The target is a cupin from the Rhizobium/Agrobacterium group.

Target sequence: MTADLKTVQLPIANNPGYDALQIVMLDSSNVSTHTVGASASTHVCHPSTDIVEIHVGGDTGILIGNGSVSTDAQMLDLPPGVHFYGLPDGLKTLVWKAIADDTVVKILEVR

Starting binder: SDEVRREIEELIREMARVVARPIKEGREEKAEEGREAIRALKKGREEGDPEVIQAVRAIIRRLSQ

The predicted pose of the binder on its target:
């Protein structure tokens, strides 16, 4: 099977017992910590980052998008917990804001 | 009680999901109403006060429309 390079490492089946989940390497030098407040702010990932593992702390979550976001309506709701996203070439900026309280977010950048 | 605390925690998560919409729509007054409700829930959780639950459920209904 030839994988679609734009969707690398996504589960591709509804049969969880047969899915090959990607195991990302834990490299602490690629972890950063951010306090996300109500005003939008950005994080620029390393140009070679292919995947981000995003740990949203607290109780209330954040809104997130990439650098092409022009309105808050384009942002995705990210509840507290762990989330994974692929970053295509040329779209390595994350834009985010807290839904309510200031929210601590940790990001592992996988290259 | 543990049950009151758990119900309040579920309401905090539900209100946060509800607040996202007025933020995305640029409706700052409604977004702030939801944020104030979350602060009240957190205070009720710390004090074990169930009375905040009814008030916040009414706010969730209004903001979800």
């Amino acid at each position: 099977m030839t994988a679609d390079l734009k969707t690398v490492q996504l589960p591709i089946a509804n049969n969880p017992g047969y899915d090959a989940l990607q195991i990302v390497m834990l490299d602490s030098s690629n972890v950063s910590t951010h306090t996300v407040g109500a005003s939008a702010s950005t994080h620029v990932c390393h140009p070679s980052t292919d995947i981000v593992e995003i740990h949203v702390g607290g109780d209330t979550g954040i809104l997130i998008g990439n650098g092409s976001v022009s309105t808050d309506a384009q942002m995705l709701d990210l509840p507290p917990g762990v989330h994974f996203y692929g970053l295509p070439d040329g779209l390595k900026t994350l834009v985010w804001k807290a839904i309510a309280d200031d929210t601590v977010v940790k990001i592992l950048e996988v290259r | 009680s543990d049950e009151v605390r758990r119900e309040i925690e579920e309401l905090i998560r539900e209100m946060a999901r509800v607040v996202a919409r007025p933020i995305k729509e640029g409706r700052e007054e409604k977004a702030e109403e939801g944020r104030e409700a979350i602060r009240a829930l957190k205070k009720g959780r710390e004090e074990g006060d169930p009375e905040v639950i009814q008030a916040v459920r009414a706010i969730i209904r209004r903001l979800s429309q």

Every structure and binding outcome here is a prediction from computer models of the two proteins together, not a measurement.

The first step makes three mutations in the binder's first helix: serine in place of Arg13, methionine in place of Ile23 and alanine in place of Glu25. Ile23 rests against the target's Leu63 and Ile99, Arg13 only grazes its Asp59, and Glu25 makes no lasting contact. The combination is expected to enhance affinity, and all three carry forward. Met23 keeps both hydrophobic partners and also reaches the target's Lys97, while the binder's Lys24 and Lys42 lose some packing. Methionine's longer, flexible chain may suit this patch, though the gain cannot be assigned to one mutation.

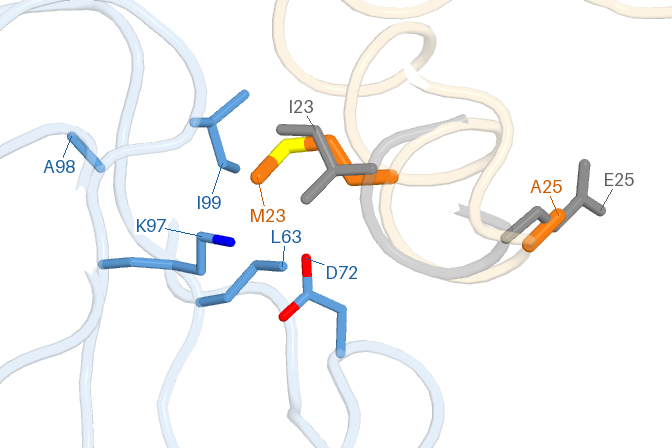
Met23 and Ala25 with the target's Leu63, Lys97 and Ile99; in close-ups, old side chains are gray, new ones orange and target residues blue. Only one of the repeated predictions is pictured each time, with dashes for its possible hydrogen bonds; the discussion ignores those that don't recur across predictions.

Next comes lysine in place of Arg35, a second-helix residue that hydrogen-bonds to the backbone of the target's Ile99 and lies against Ala100. Predicted binding is much weaker. Lysine keeps the positive charge and the Ala100 contact but loses the hydrogen bond, which suggests that arginine's reach and branched tip matter more than charge alone.

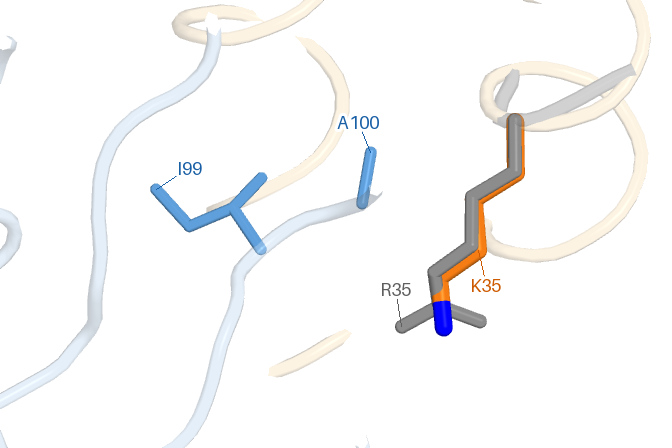
Lysine in place of Arg35, beside the target's Ile99 and Ala100.

The third step puts glycine in place of Ala16, which sits against the target's Thr60, and tyrosine in place of Lys42, which forms salt bridges with its Asp59 and Asp101. The calculation strongly disfavors the pair and finds no reliable binding arrangement. Glycine removes a packing methyl group and tyrosine removes a charge, so either could be responsible.

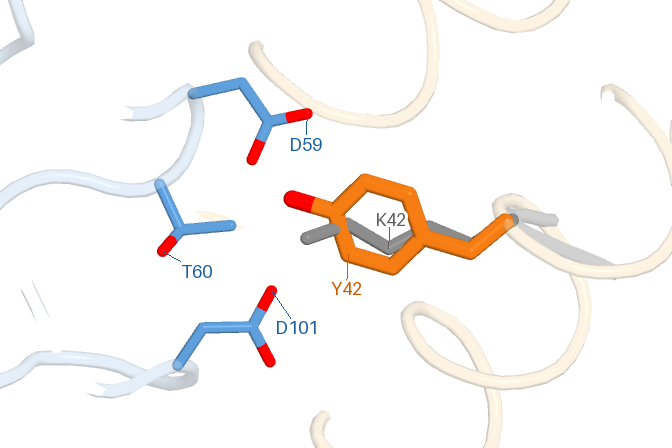
Tyrosine in place of Lys42, overlaid on the earlier pose near the target's Asp59 and Asp101.

Methionine in place of Lys42 then changes that salt-bridging residue on its own. The result is a large predicted loss. Met42 lies against the target's Asp59 but cannot pair with either aspartate. The binder's Arg39 picks up a salt bridge to Asp101, apparently too little to compensate. This acidic loop region seems to need a positive charge at position 42.

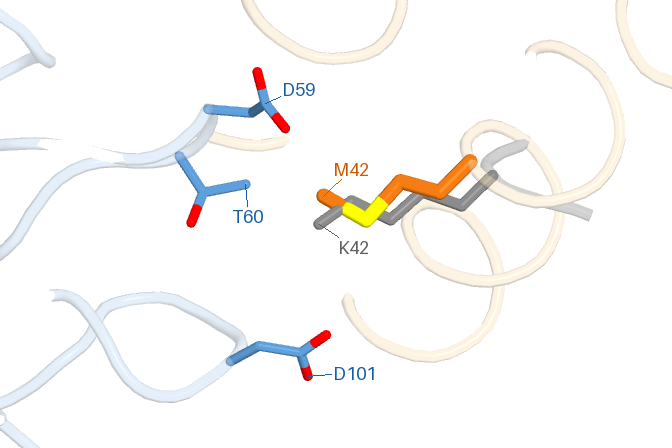
Methionine in place of Lys42, with the target's Asp59, Thr60 and Asp101.

Back on the first helix, valine goes in place of Ala16, the neighbor of the target's Thr60, and serine in place of Ala20, which lightly brushes its Leu63, Asp77 and Ile99. This is expected to reduce affinity sharply, and the complex can no longer be modeled with confidence. Extra bulk at 16 or a polar group at 20 may disturb a close fit.

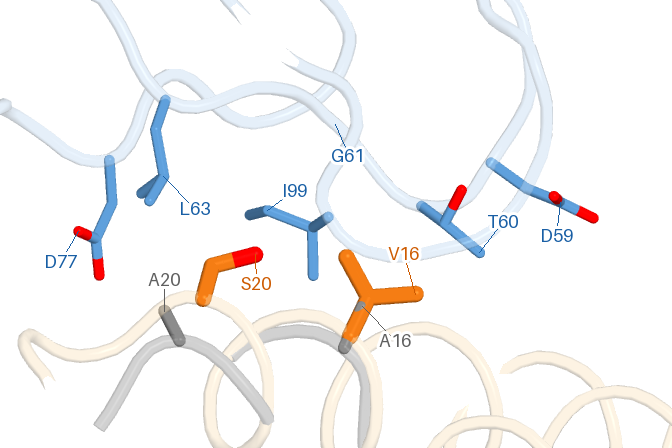
Val16 and Ser20, overlaid on the earlier pose near the target's Thr60, Leu63, Asp77 and Ile99.

The sixth step tries tyrosine in place of Arg35, the binder's link to the target's Ile99 backbone and Ala100. Predicted binding falls steeply, with no dependable placement of the binder. A rigid aromatic ring, like lysine before it, probably cannot reproduce arginine's hydrogen-bonding geometry.

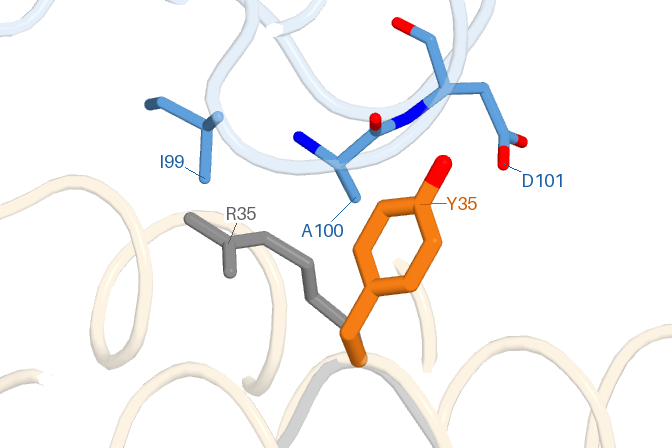
Tyrosine in place of Arg35, overlaid on the earlier pose by the target's Ile99, Ala100 and Asp101.

Aspartate in place of Ser13 is then paired with alanine in place of Val19. The serine skims the target's Asp59, and the valine nestles against its Ile99. The pair is expected to hurt badly, and the model settles on no convincing complex. Repulsion between the aspartates and a smaller hydrophobic contact are both plausible causes.

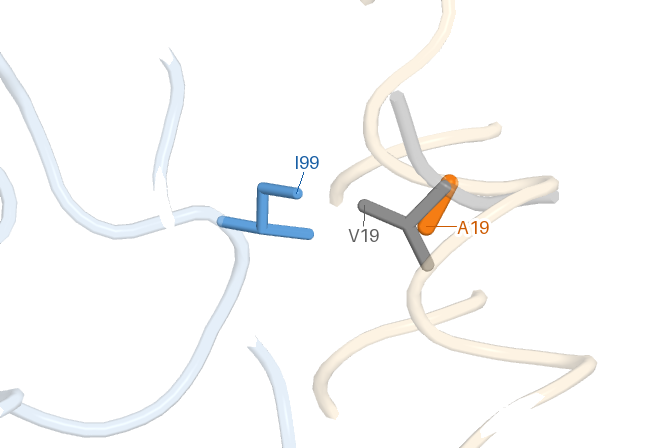
Alanine in place of Val19, overlaid on the earlier pose next to the target's Ile99.

The next mutation is arginine in place of Ile12, a first-helix residue in contact with the target's Asp59. It brings a large predicted loss and leaves the binder's position uncertain. A positive charge near an aspartate looks attractive, so the contacts do not explain this. Isoleucine may also help hold the binder's own helices together.

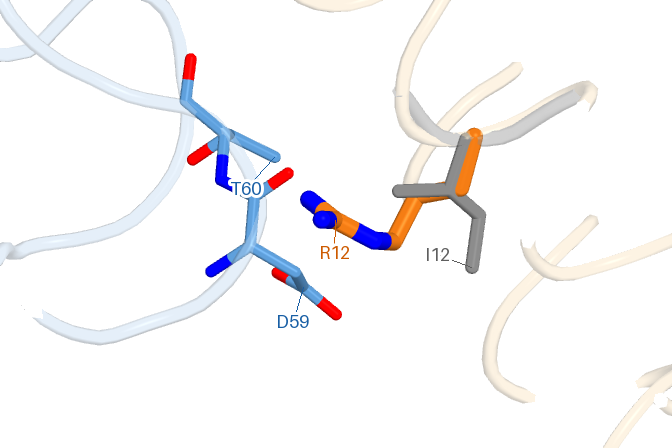
Arginine in place of Ile12, overlaid on the earlier pose near the target's Asp59 and Thr60.

The ninth step uses lysine in place of Ser13, at the fringe of the target's Asp59, and serine in place of Val19, against its Ile99. The calculation heavily disfavors this variant. Lys13 still hardly meets Asp59, Ser19 makes only a glancing contact with Ile99, and the binder's Arg35 loses its backbone hydrogen bond. Its Lys24 does regain contact with the target's Leu63. Both steps that shrink Val19 fare poorly, hinting that Ile99 needs a hydrophobic partner, though both also change position 13.

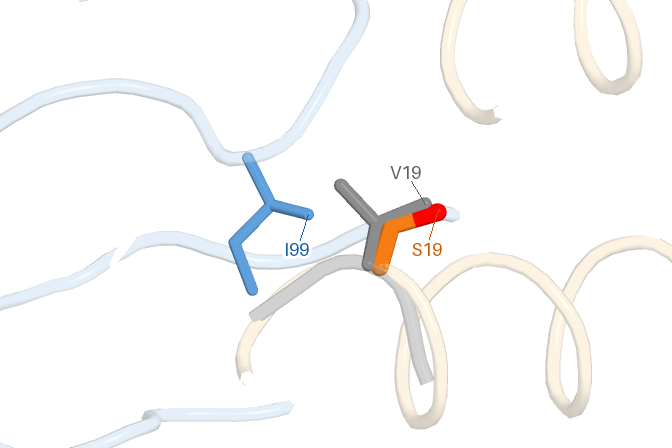
Serine in place of Val19, beside the target's Ile99.

Three mutations follow together: glycine in place of Ala16, glutamate in place of Arg35 and tyrosine in place of Arg45. The original residues contact the target's Thr60, hydrogen-bond to its Ile99 backbone and form a salt bridge with its Asp59, respectively. Predicted binding is far weaker, and no trustworthy pose emerges. Two positive charges disappear and a negative one arrives near an acidic surface, but the effects cannot be separated.

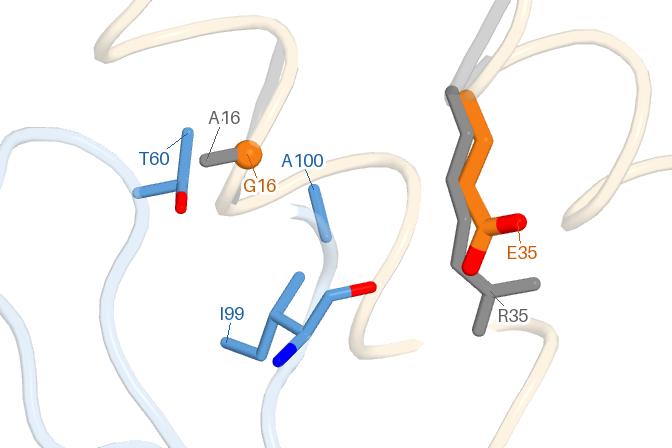
Glu35 and Gly16, overlaid on the earlier pose with the target's Thr60, Ile99 and Ala100.

Valine in place of Ala16, next to the target's Thr60, is now combined with alanine in place of Arg45, a salt-bridge partner of its Asp59. Affinity is expected to drop substantially. Val16 touches both Thr60 and Ile99, so it can be accommodated, but Ala45 makes no lasting contact and the binder's Ile12 comes away from Asp59. The missing salt bridge may be the cost, or valine may shift the helix.

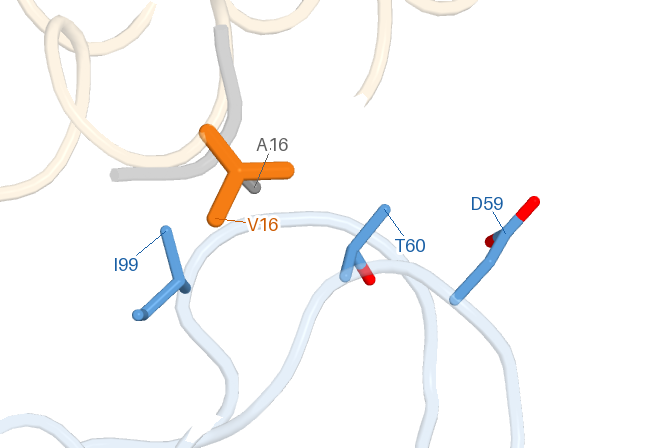
Valine in place of Ala16, with the target's Asp59, Thr60 and Ile99.

The twelfth step makes a single mutation, leucine in place of Ala16, facing the target's Thr60. It is expected to hurt severely, and the model cannot place the binder reliably. The likeliest reading is that the helix runs too close to this loop to leave room for leucine.

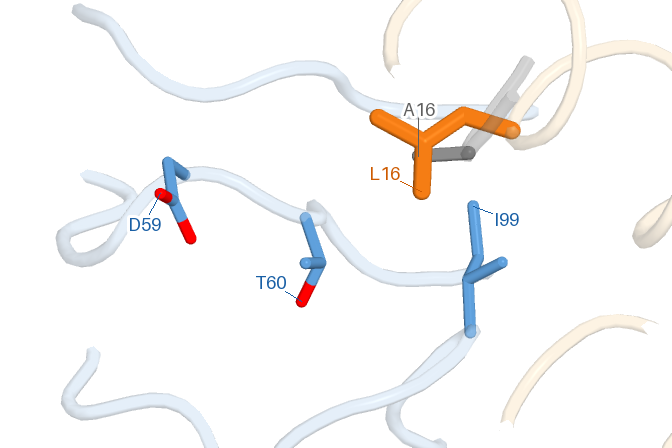
Leucine in place of Ala16, overlaid on the earlier pose by the target's Asp59, Thr60 and Ile99.

Then come isoleucine in place of Val19, methionine in place of Ala20 and leucine in place of Lys42. The first two sit by the target's Ile99, and the lysine bridges its Asp59 and Asp101. The predicted loss is large, with no well-defined complex. Removing the lysine's charge could be enough, as the earlier methionine at 42 suggests, and crowding near Ile99 may add to it.

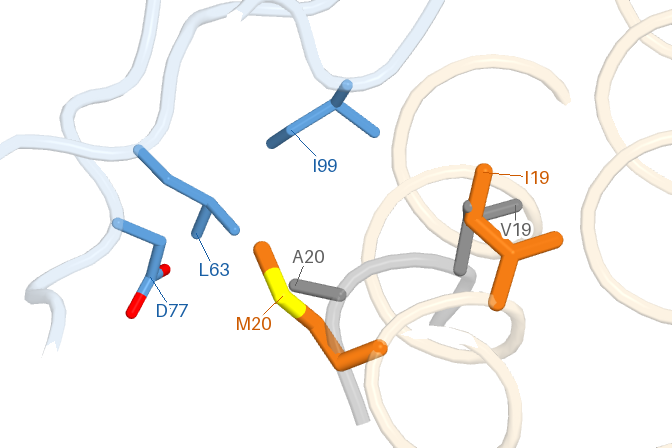
Met20 and Ile19 with the target's Leu63, Asp77 and Ile99.

Serine in place of Met23 alters the binder residue that spans the target's Leu63, Lys97 and Ile99. The calculation strongly disfavors it and offers no credible pose. A short, polar side chain presumably leaves bare the patch that isoleucine and methionine both cover.

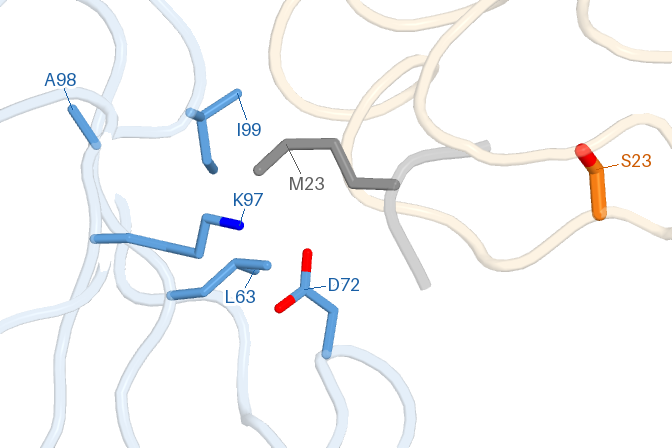
Serine in place of Met23, overlaid on the earlier pose near the target's Leu63, Lys97 and Ile99.

The fifteenth step puts alanine in place of Ile12 and methionine in place of Lys42. Both original residues meet the target's Asp59, and the lysine also pairs with Asp101. Predicted binding is much weaker, and the arrangement of the proteins is uncertain. Met42 alone still gave a defined complex, so trimming Ile12 probably does further damage.

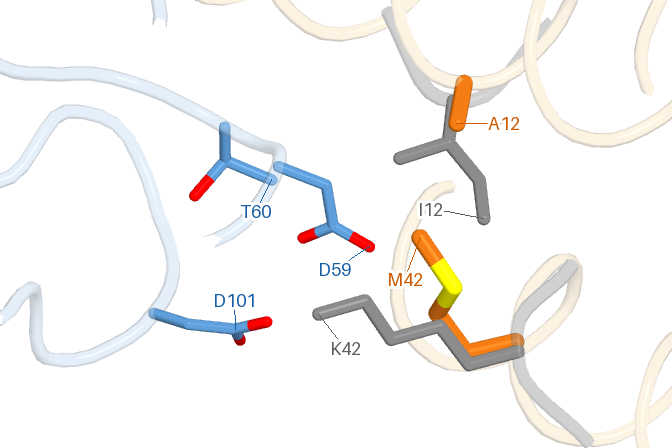
Met42 and Ala12, overlaid on the earlier pose with the target's Asp59, Thr60 and Asp101.

Next is glycine in place of Glu10, a first-helix residue with no persistent target contact. This gives a predicted gain and joins the best design so far. Gly10 does not engage the target either, but the binder's Arg17 now hydrogen-bonds to the backbone of the target's Thr60 and forms a salt bridge with its Asp77, taking over that bridge from Lys24. The effect seems indirect, perhaps through a small adjustment of the helix or the removal of a negative charge.

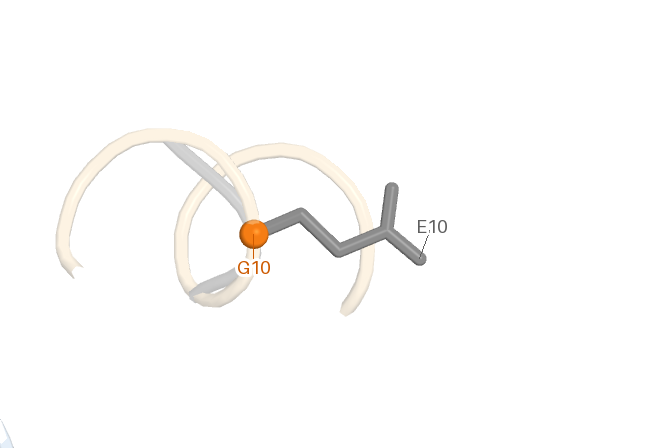
Glycine in place of Glu10, with no target residue close enough to draw.

The following step combines valine in place of Ile12, aspartate in place of Arg17 and glutamate in place of Val19. Ile12 touches the target's Asp59, Arg17 engages its Thr60, Asp77 and Pro79, and Val19 meets its Ile99. The set is expected to reduce affinity greatly, and no reliable complex is found. Asp17 would probably repel Asp77, while Glu19 would press a charge against a hydrophobic side chain.

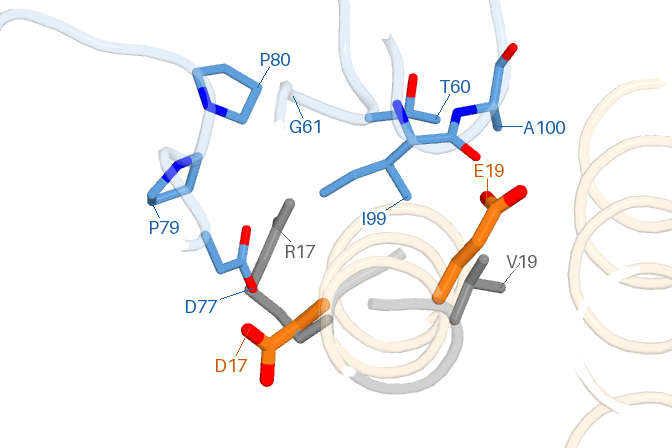
Asp17 and Glu19, overlaid on the earlier pose near the target's Thr60, Asp77, Pro79 and Ile99.

The eighteenth step places asparagine in place of Pro22 and lysine in place of Arg39, neither of which holds a steady contact with the target. The calculation favors the pair, and both are kept. The new residues also stay out of the interface. The binder's Ala20 now rests on the target's Ile99 and its Lys42 against Asp59, while its Ile12 leaves Asp59. Removing a proline may let the first helix sit more comfortably, but the contacts do not settle the cause.

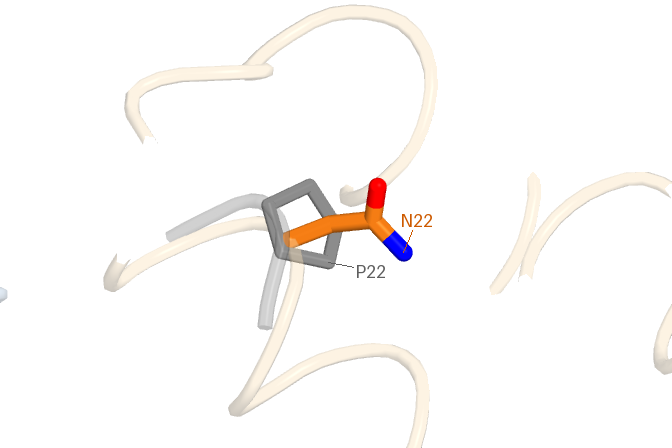
Asparagine in place of Pro22, with no target residue near enough to show.

This last variant is the best overall, with a confidently modeled interface and much stronger predicted binding than the starting binder. It carries Gly10, Ser13, Asn22, Met23, Ala25 and Lys39.

Final binder: SDEVRREIEGLISEMARVVARNMKAGREEKAEEGREAIKALKKGREEGDPEVIQAVRAIIRRLSQ

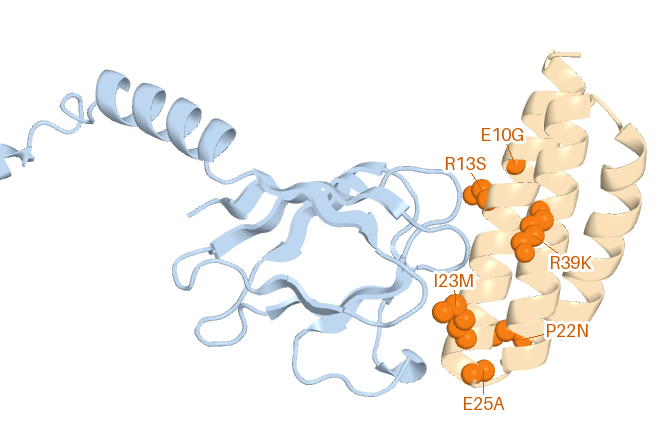
The final complex, with the target pale blue, the binder pale orange and side chains that differ from the start as orange spheres.

For this target, the predictions favor a compact hydrophobic contact bordered by positive charges. On the binder's first helix, position 23 needs a sizable nonpolar side chain over the target's Leu63 and Ile99. Alanine suits position 16 against Thr60, where leucine is strongly disfavored. Val19 and Ala20 also look worth keeping beside Ile99, although they are only ever changed alongside other residues. Arg17 pairs with the target's Asp77, and Lys24 reaches its Leu63, Asp72, Ala73 and the Met75 backbone.

On the binder's second helix, the predictions favor arginine at 35 for the hydrogen bond to the target's Ile99 backbone, and lysine at 42 between its Asp59 and Asp101. The binder's Arg45 adds a salt bridge to Asp59, and its Ile38 covers Thr60. The calculations argue against removing those positive charges, putting acidic residues on the binding face, making positions 19 or 23 small and polar, or replacing Ile12. With those features intact, positions outside the interface can still offer predicted gains.